# Mutations in a minibinder against a Pirellulales protein

The target was the carboxypeptidase regulatory-like domain-containing protein from Pirellulales.

Target sequence: MHWRQPLRAKLALFAALACAGCGPPEGLQKVVVDGVVTLDGAPIPNGEIRFLPIEGTEGPVSGGPIKDGQYRAESRGGVPVGEHRVEIRAFRAPTGRQTGTAAIEGGPAEQYLPQQYNTKSELTASVSSSSAKQDFSLSSK

Starting binder: MNEEEREEIERIIQILEEILERLWEFYFDNPDVFEDEEGEELYELIREYIIGRILRLEELRDQ

Backbone model:
């Protein structure tokens, strides 16, 4: 799968050096990243972490689920080497009384981390083969 | 709840977890399907609903 870029012939010489119109860049270096995520010192039971390339880092969004405070971002070879903005989400069951089939119905999981760790995140990670462990200690405020 | 009912709930949880894993793989394998804002919102919504069902079933299982 590849990203469609408006890679027309107007700058074909320089674009050819950068990977014009192809799928994932050949030789894109990725690293399996793992770590621990806590909220107020307690492991996050269920969540998700995403690494979004920034500052010229090439490659796709990557990440993985968080279970019992631990995650391992290994899908598709892991996280591209480089700088990333990090988004972390934590989930719990929707609030309210739970009876019989009501547990099967209901709305989406409740995301309970502050926006500063996801939609408005300023968390960053520098990913390399020597910095493949990335831990995050979060605060509820 | 009897043991048979608990085992059925566990089986459903495992199916939903497999769907969630495949959704994650589909998302990364097909970025052009999800590259606009509406696609990202759809992915998030689907994922959050599946996670919600899993968490609800886990609570029921543990009663």
């Amino acid at each position: 799968m590849h990203w469609r870029q408006p890679l027309r012939a107007k700058l074909a010489l320089f674009a050819a050096l950068a990977c014009a119109g192809c799928g994932p860049p050949e030789g894109l270096q990725k690293v399996v990243v793992d770590g621990v995520v806590t909220l107020d010192g307690a492991p996050i039971p269920n969540g998700e972490i995403r690494f979004l390339p920034i500052e010229g880092t090439e490659g796709p969004v990557s990440g993985g689920p968080i279970k019992d405070g631990q995650y391992r971002a290994e899908s598709r070879g892991g996280v591209p080497v480089g700088e990333h903005r990090v988004e972390i989400r934590a989930f719990r069951a929707p609030t309210g009384r739970q009876t019989g089939t009501a547990a099967i119905e209901g709305g989406p999981a409740e995301q309970y981390l502050p926006q500063q760790y996801n939609t408005k995140s300023e968390l960053t990670a520098s990913v390399s083969s020597s910095s493949a462990k990335q831990d995050f200690s979060l605060s509820s405020k | 709840m009897n043991e048979e009912e608990r085992e059925e709930i566990e089986r459903i949880i495992q199916i939903l977890e497999e769907i969630l894993e495949r959704l994650w793989e589909f998302y990364f394998d097909n970025p052009d399907v999800f590259e606009d804002e509406e696609g990202e919102e759809l992915y998030e919504l689907i994922r959050e609903y599946i996670i919600g069902r899993i968490l609800r079933l886990e609570e029921l299982r543990d009663q």

All structures and binding outcomes described here were computed predictions, and none was measured experimentally.

## Leu60 to Ser

The Leu60 to Ser mutant, built from the starting design, was predicted to bind neither more strongly nor more weakly. Position 60, in the binder's third helix, made no lasting target contact with either side chain, so the leucine probably contributed little. The starting design remained the running best.

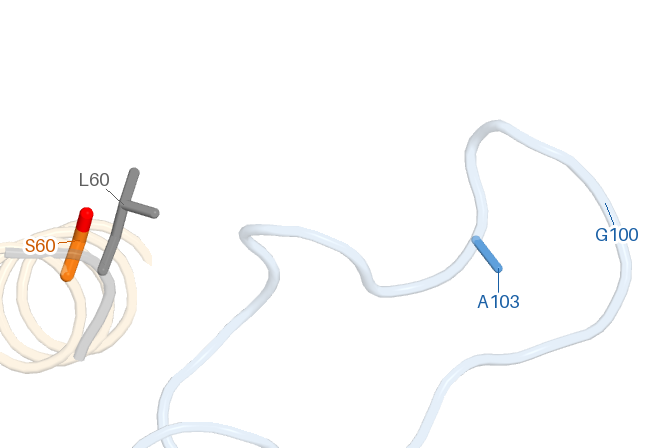
Leu60 to Ser, with the old side chain in gray, the new one in orange, and target Gly100 and Ala103 in blue. Each close-up shows one of several predicted models, with close polar atoms joined by dashes; some don't hold up in repeat predictions, and the text doesn't count them.

## Gln63 to Asn

For Gln63 to Asn, the computed verdict was an equivalent binder. Neither amide engaged the target steadily from the loop at the binder's end, and the mutation was not kept.

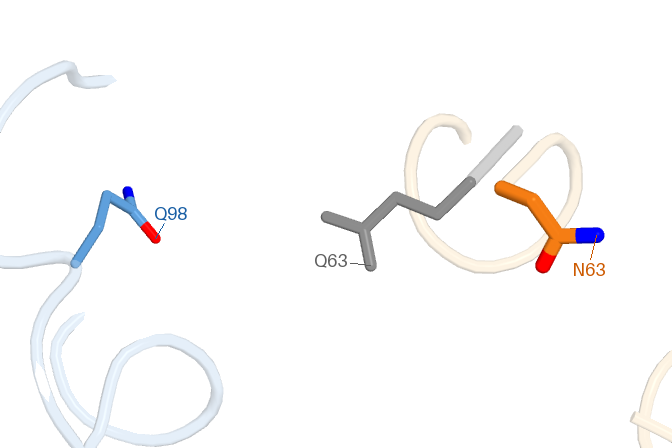
Gln63 to Asn, shown with target Gln98.

## Asp29 to Ser

The binder with Asp29 to Ser was expected to bind far more avidly than the running best, and replaced it. In the first helix, Asp29 had formed a salt bridge with target Arg76. The small, neutral serine gave up that bridge but still lay against the arginine.

Nearby, binder Trp24 moved from target Gly63 and Gly64 to Pro65, while binder Phe28 and Pro31 gained contact with target Arg50 and Pro60, respectively. Serine may have let the binder settle into a fit worth more than the ion pair.

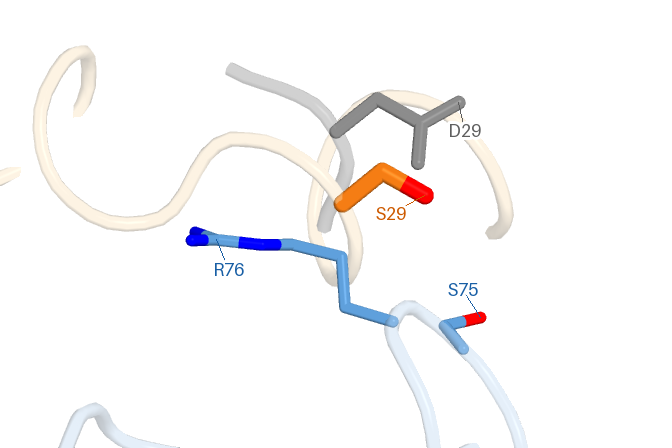
Asp29 to Ser with target Ser75 and Arg76, the old binder superimposed on the new pose.

## Leu55 to Asn

Built from the new running best, the Leu55 to Asn mutant was predicted to be much the weaker binder. Leu55, in the third helix, had rested against target Arg92 and Ala93. With asparagine, the binder could not be placed reliably, suggesting that a polar amide was a poor substitute for nonpolar packing. Leucine stayed.

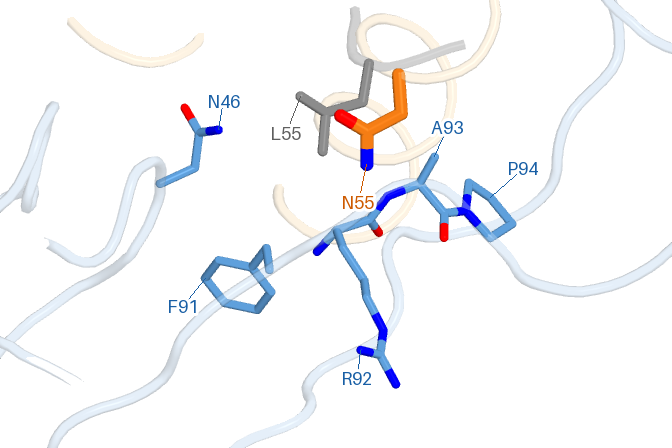
Leu55 to Asn, overlaid on the earlier design's pose, with target Phe91, Arg92 and Ala93.

## Arg56 to Met

The modelled verdict on Arg56 to Met was a greatly impaired binder. In the third helix, arginine had touched target Pro94; methionine kept that contact and added Ala102, Ala103 and Gly106. Elsewhere, binder Trp24 lost its hydrogen bond to target Glu48 and its contact with Pro65, and binder Phe28 left target Arg50. Those losses, or the missing positive charge, may have outweighed the added packing. The mutation was dropped.

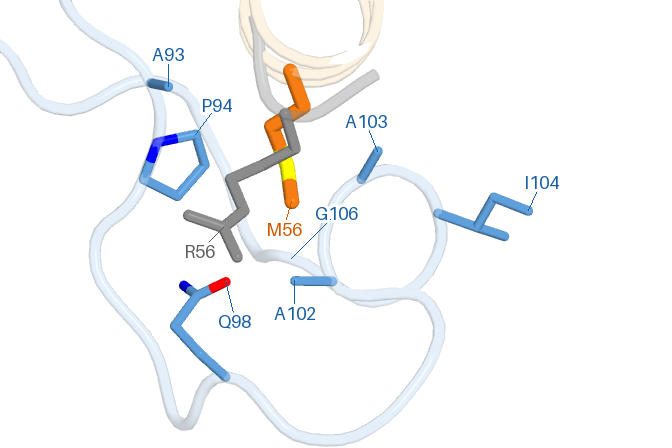
Arg56 to Met, with target Pro94, Ala102, Ala103 and Gly106.

## Leu55 to Arg

With Leu55 to Arg, the binder was expected to bind far less avidly than the running best, and was set aside. As with asparagine, no dependable pose emerged, so new contacts could not be assigned. Both results pointed to a need for a hydrophobic side chain beside target Arg92 and Ala93.

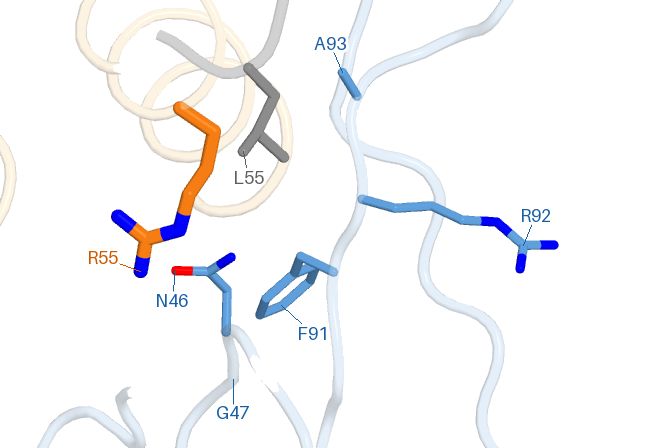
Leu55 to Arg, with target Phe91, Arg92 and Ala93.

## Val33 to Trp

The Val33 to Trp mutant was predicted to be neither stronger nor weaker than the running best. Even the large indole found no stable target contact from this second-helix position, just as valine had found none. Valine was retained.

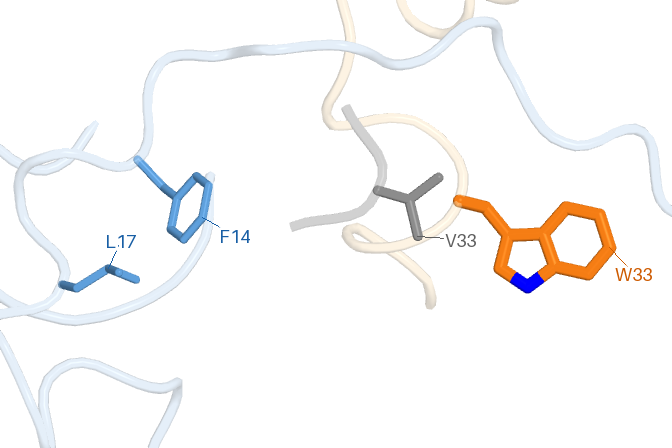
Val33 to Trp, with target Phe14 and Leu17.

## Phe34 to Ser

Phe34 to Ser yielded a computed verdict of equivalent binding. The phenylalanine, also in the second helix, had no persistent partner on the target, and serine only grazed target Val61. The ring appeared dispensable, but the running best was unchanged.

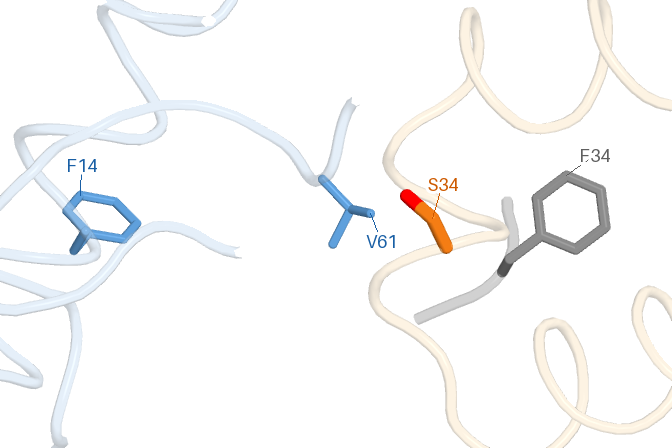
Phe34 to Ser, with target Phe14 and Val61.

## Ile51 to Glu

The binder carrying Ile51 to Glu was expected to bind much less avidly than the running best. Both side chains reached from the third helix to target Phe91 and Ala109, but glutamate brought a charge to this nonpolar patch, probably at a cost in lost hydration. Binder Glu44 also came near the like-charged target Glu48. Isoleucine stayed.

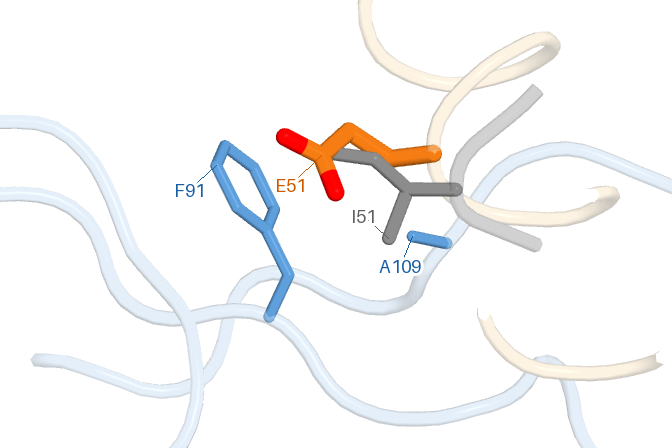
Ile51 to Glu, with target Phe91 and Ala109.

## Ser29 to Glu

The Ser29 to Glu mutant was predicted to be by far the weaker binder, and was discarded. Glutamate restored the salt bridge with target Arg76, while binder Phe28 lost contact with target Arg50 and binder Arg47 with target Phe91. Both acids at position 29 thus fared much worse than serine, perhaps because the bridge held the helix in a less favorable position.

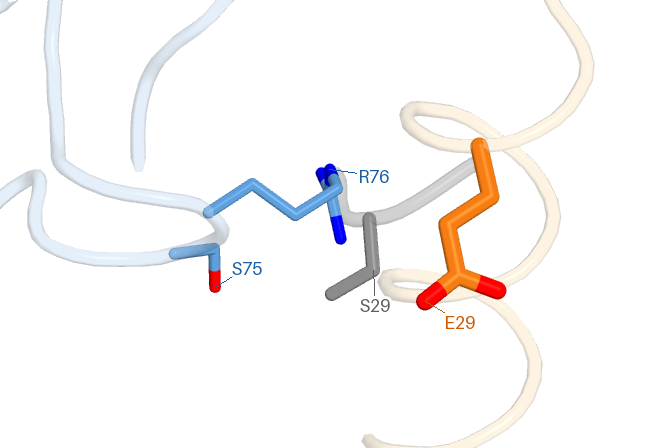
Ser29 to Glu, with target Ser75 and Arg76.

## Phe34 to Leu

For Phe34 to Leu, the predicted verdict was an impaired binder, so phenylalanine remained. Neither residue held a steady target contact, and binder Arg56 gained one with target Ala103. The contacts did not explain why leucine did harm where serine had been tolerated.

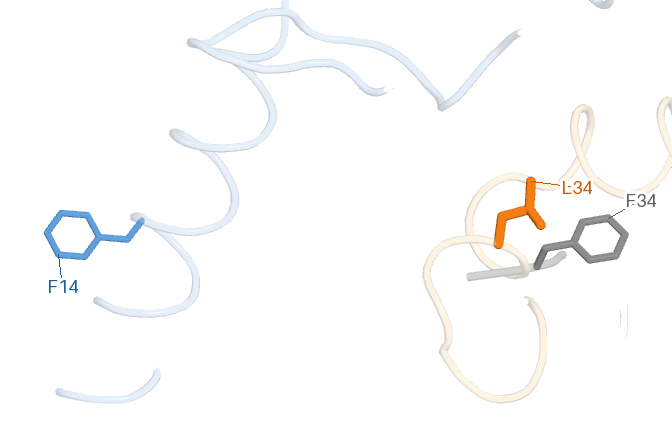
Phe34 to Leu, with target Phe14.

## Glu48 to Asp

With its own Glu48 mutated to Asp, the binder was expected to bind more avidly, and it became the running best. This third-helix residue kept its main-chain hydrogen bond to the backbone of target Ala109, but its packing shifted from target Phe91 to Pro108. Shortening the side chain by a methylene may have helped by drawing the carboxylate away from the aromatic ring.

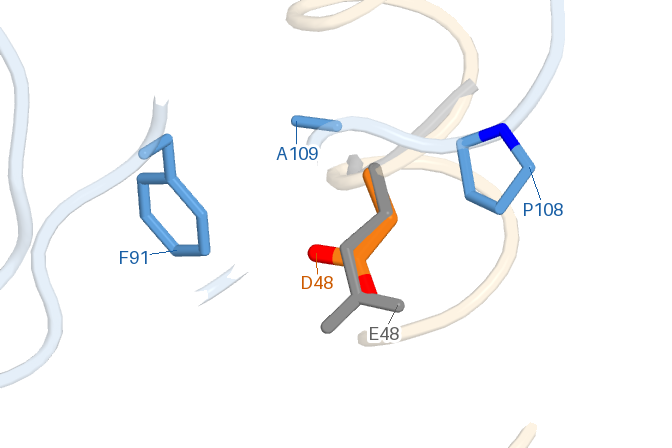
Binder Glu48 to Asp, with target Phe91, Pro108 and Ala109.

## Asp48 to Leu

Made from that design, the Asp48 to Leu mutant was modelled as a far weaker binder. Leucine preserved the backbone hydrogen bond and lay against target Phe91, Pro108 and Ala109. In the first helix, however, binder Trp24 and Glu25 lost their hydrogen bonds to target Glu48 and Ser75, respectively, and binder Phe28 parted from target Glu48. The local packing may have come at the expense of that helix's fit. Aspartate was kept.

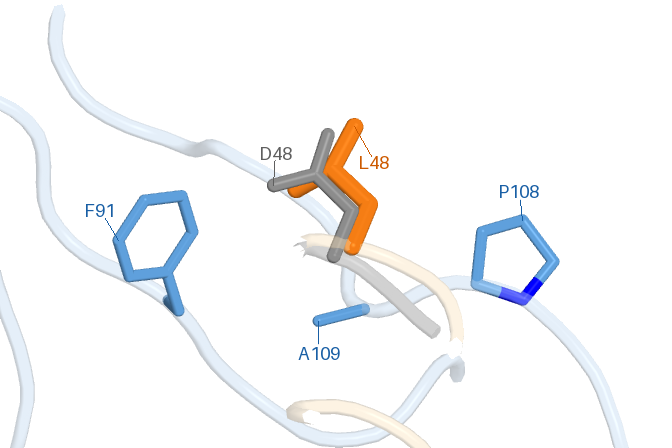
Asp48 to Leu, with target Phe91, Pro108 and Ala109.

## Arg56 to Lys

The computed verdict on Arg56 to Lys was an equivalent binder, and arginine stayed. In the running best, Arg56 only brushed target Ala93 and Ala103, whereas lysine leaned on Pro94. Taken with the methionine mutant, this suggested that positive charge mattered more here than extensive packing.

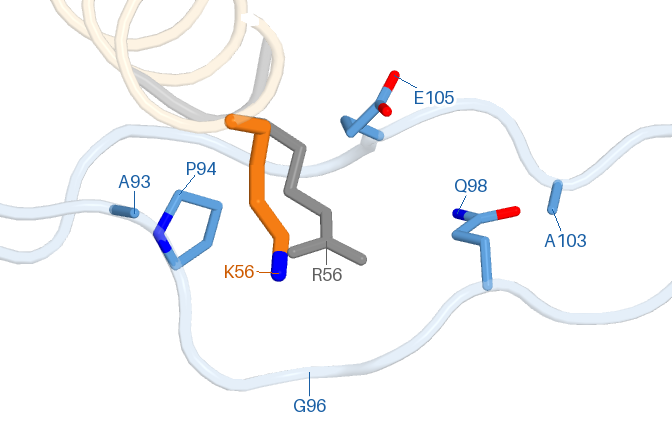
Arg56 to Lys, with target Ala93, Pro94 and Ala103.

## Arg47 to Phe

The binder with Arg47 to Phe was expected to bind far less avidly than the running best. From the third helix, Arg47 had formed a salt bridge with target Glu48 and touched Phe91, despite the nearby positive charges of target Arg50 and Arg89. Phenylalanine made no lasting contact. Binder Glu44 also lost its bridge to target Arg50, and binder Phe28 its packing against target Glu48 and Arg50. The arginine, which was retained, probably helped organize this charged network.

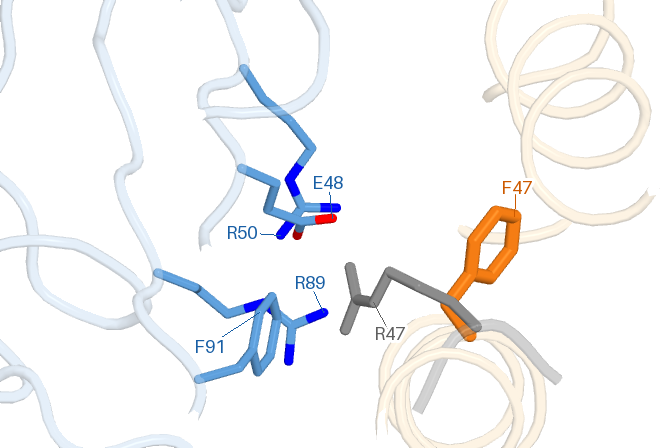
Arg47 to Phe, with target Glu48, Arg50, Arg89 and Phe91.

## Trp24 to Phe

The Trp24 to Phe mutant was predicted to bind about as strongly as the running best, and was not adopted. In the first helix, tryptophan had hydrogen-bonded to target Glu48 and rested on Pro65. Phenylalanine could not donate that bond but touched both residues, so aromatic packing apparently sufficed.

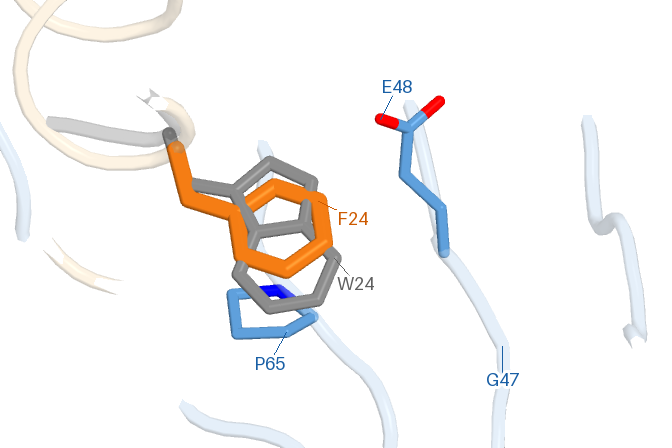
Trp24 to Phe, with target Gly47, Glu48 and Pro65.

## The final design and the target's preferences

The best design overall carried Asp29 to Ser and Glu48 to Asp. It was predicted to bind far better than the start, with a confidently modelled interface.

Final binder: MNEEEREEIERIIQILEEILERLWEFYFSNPDVFEDEEGEELYELIRDYIIGRILRLEELRDQ

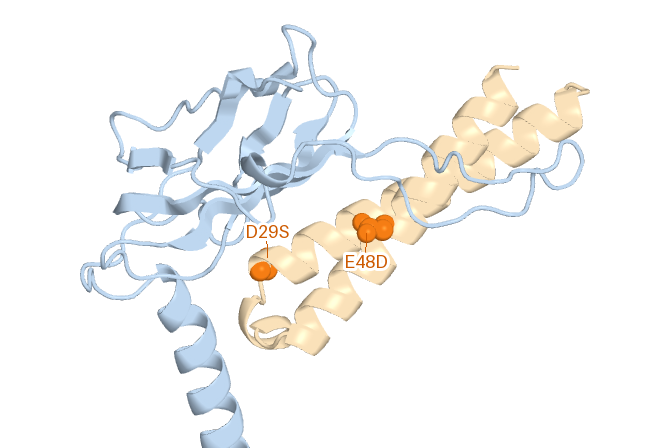
The final complex, with the target in pale blue, the binder in pale orange, and the mutated side chains Ser29 and Asp48 as orange spheres.

The binder's first and third helices carried most of the interface. In the first, the predictions favored small, neutral Ser29 beside target Arg76, and accepted either tryptophan or phenylalanine at position 24 against target Pro65. Binder Phe28 lay across the target's strands, though no mutation tested it.

In the third helix, they favored Arg47 paired with target Glu48, the short Asp48 beside target Pro108, hydrophobic Ile51 against target Phe91 and Ala109, and hydrophobic Leu55 against target Arg92 and Ala93. Either arginine or lysine served at position 56.

The predictions argued against acids at binder positions 29 and 51, polar or charged residues at 55, and hydrophobic replacements for the charges at 47, 48 and 56. Mutations at 33, 34, 60 and 63 offered no gain, and leucine at 34 did harm. An added salt bridge or extra packing was not favored when contacts elsewhere in the interface were lost with it.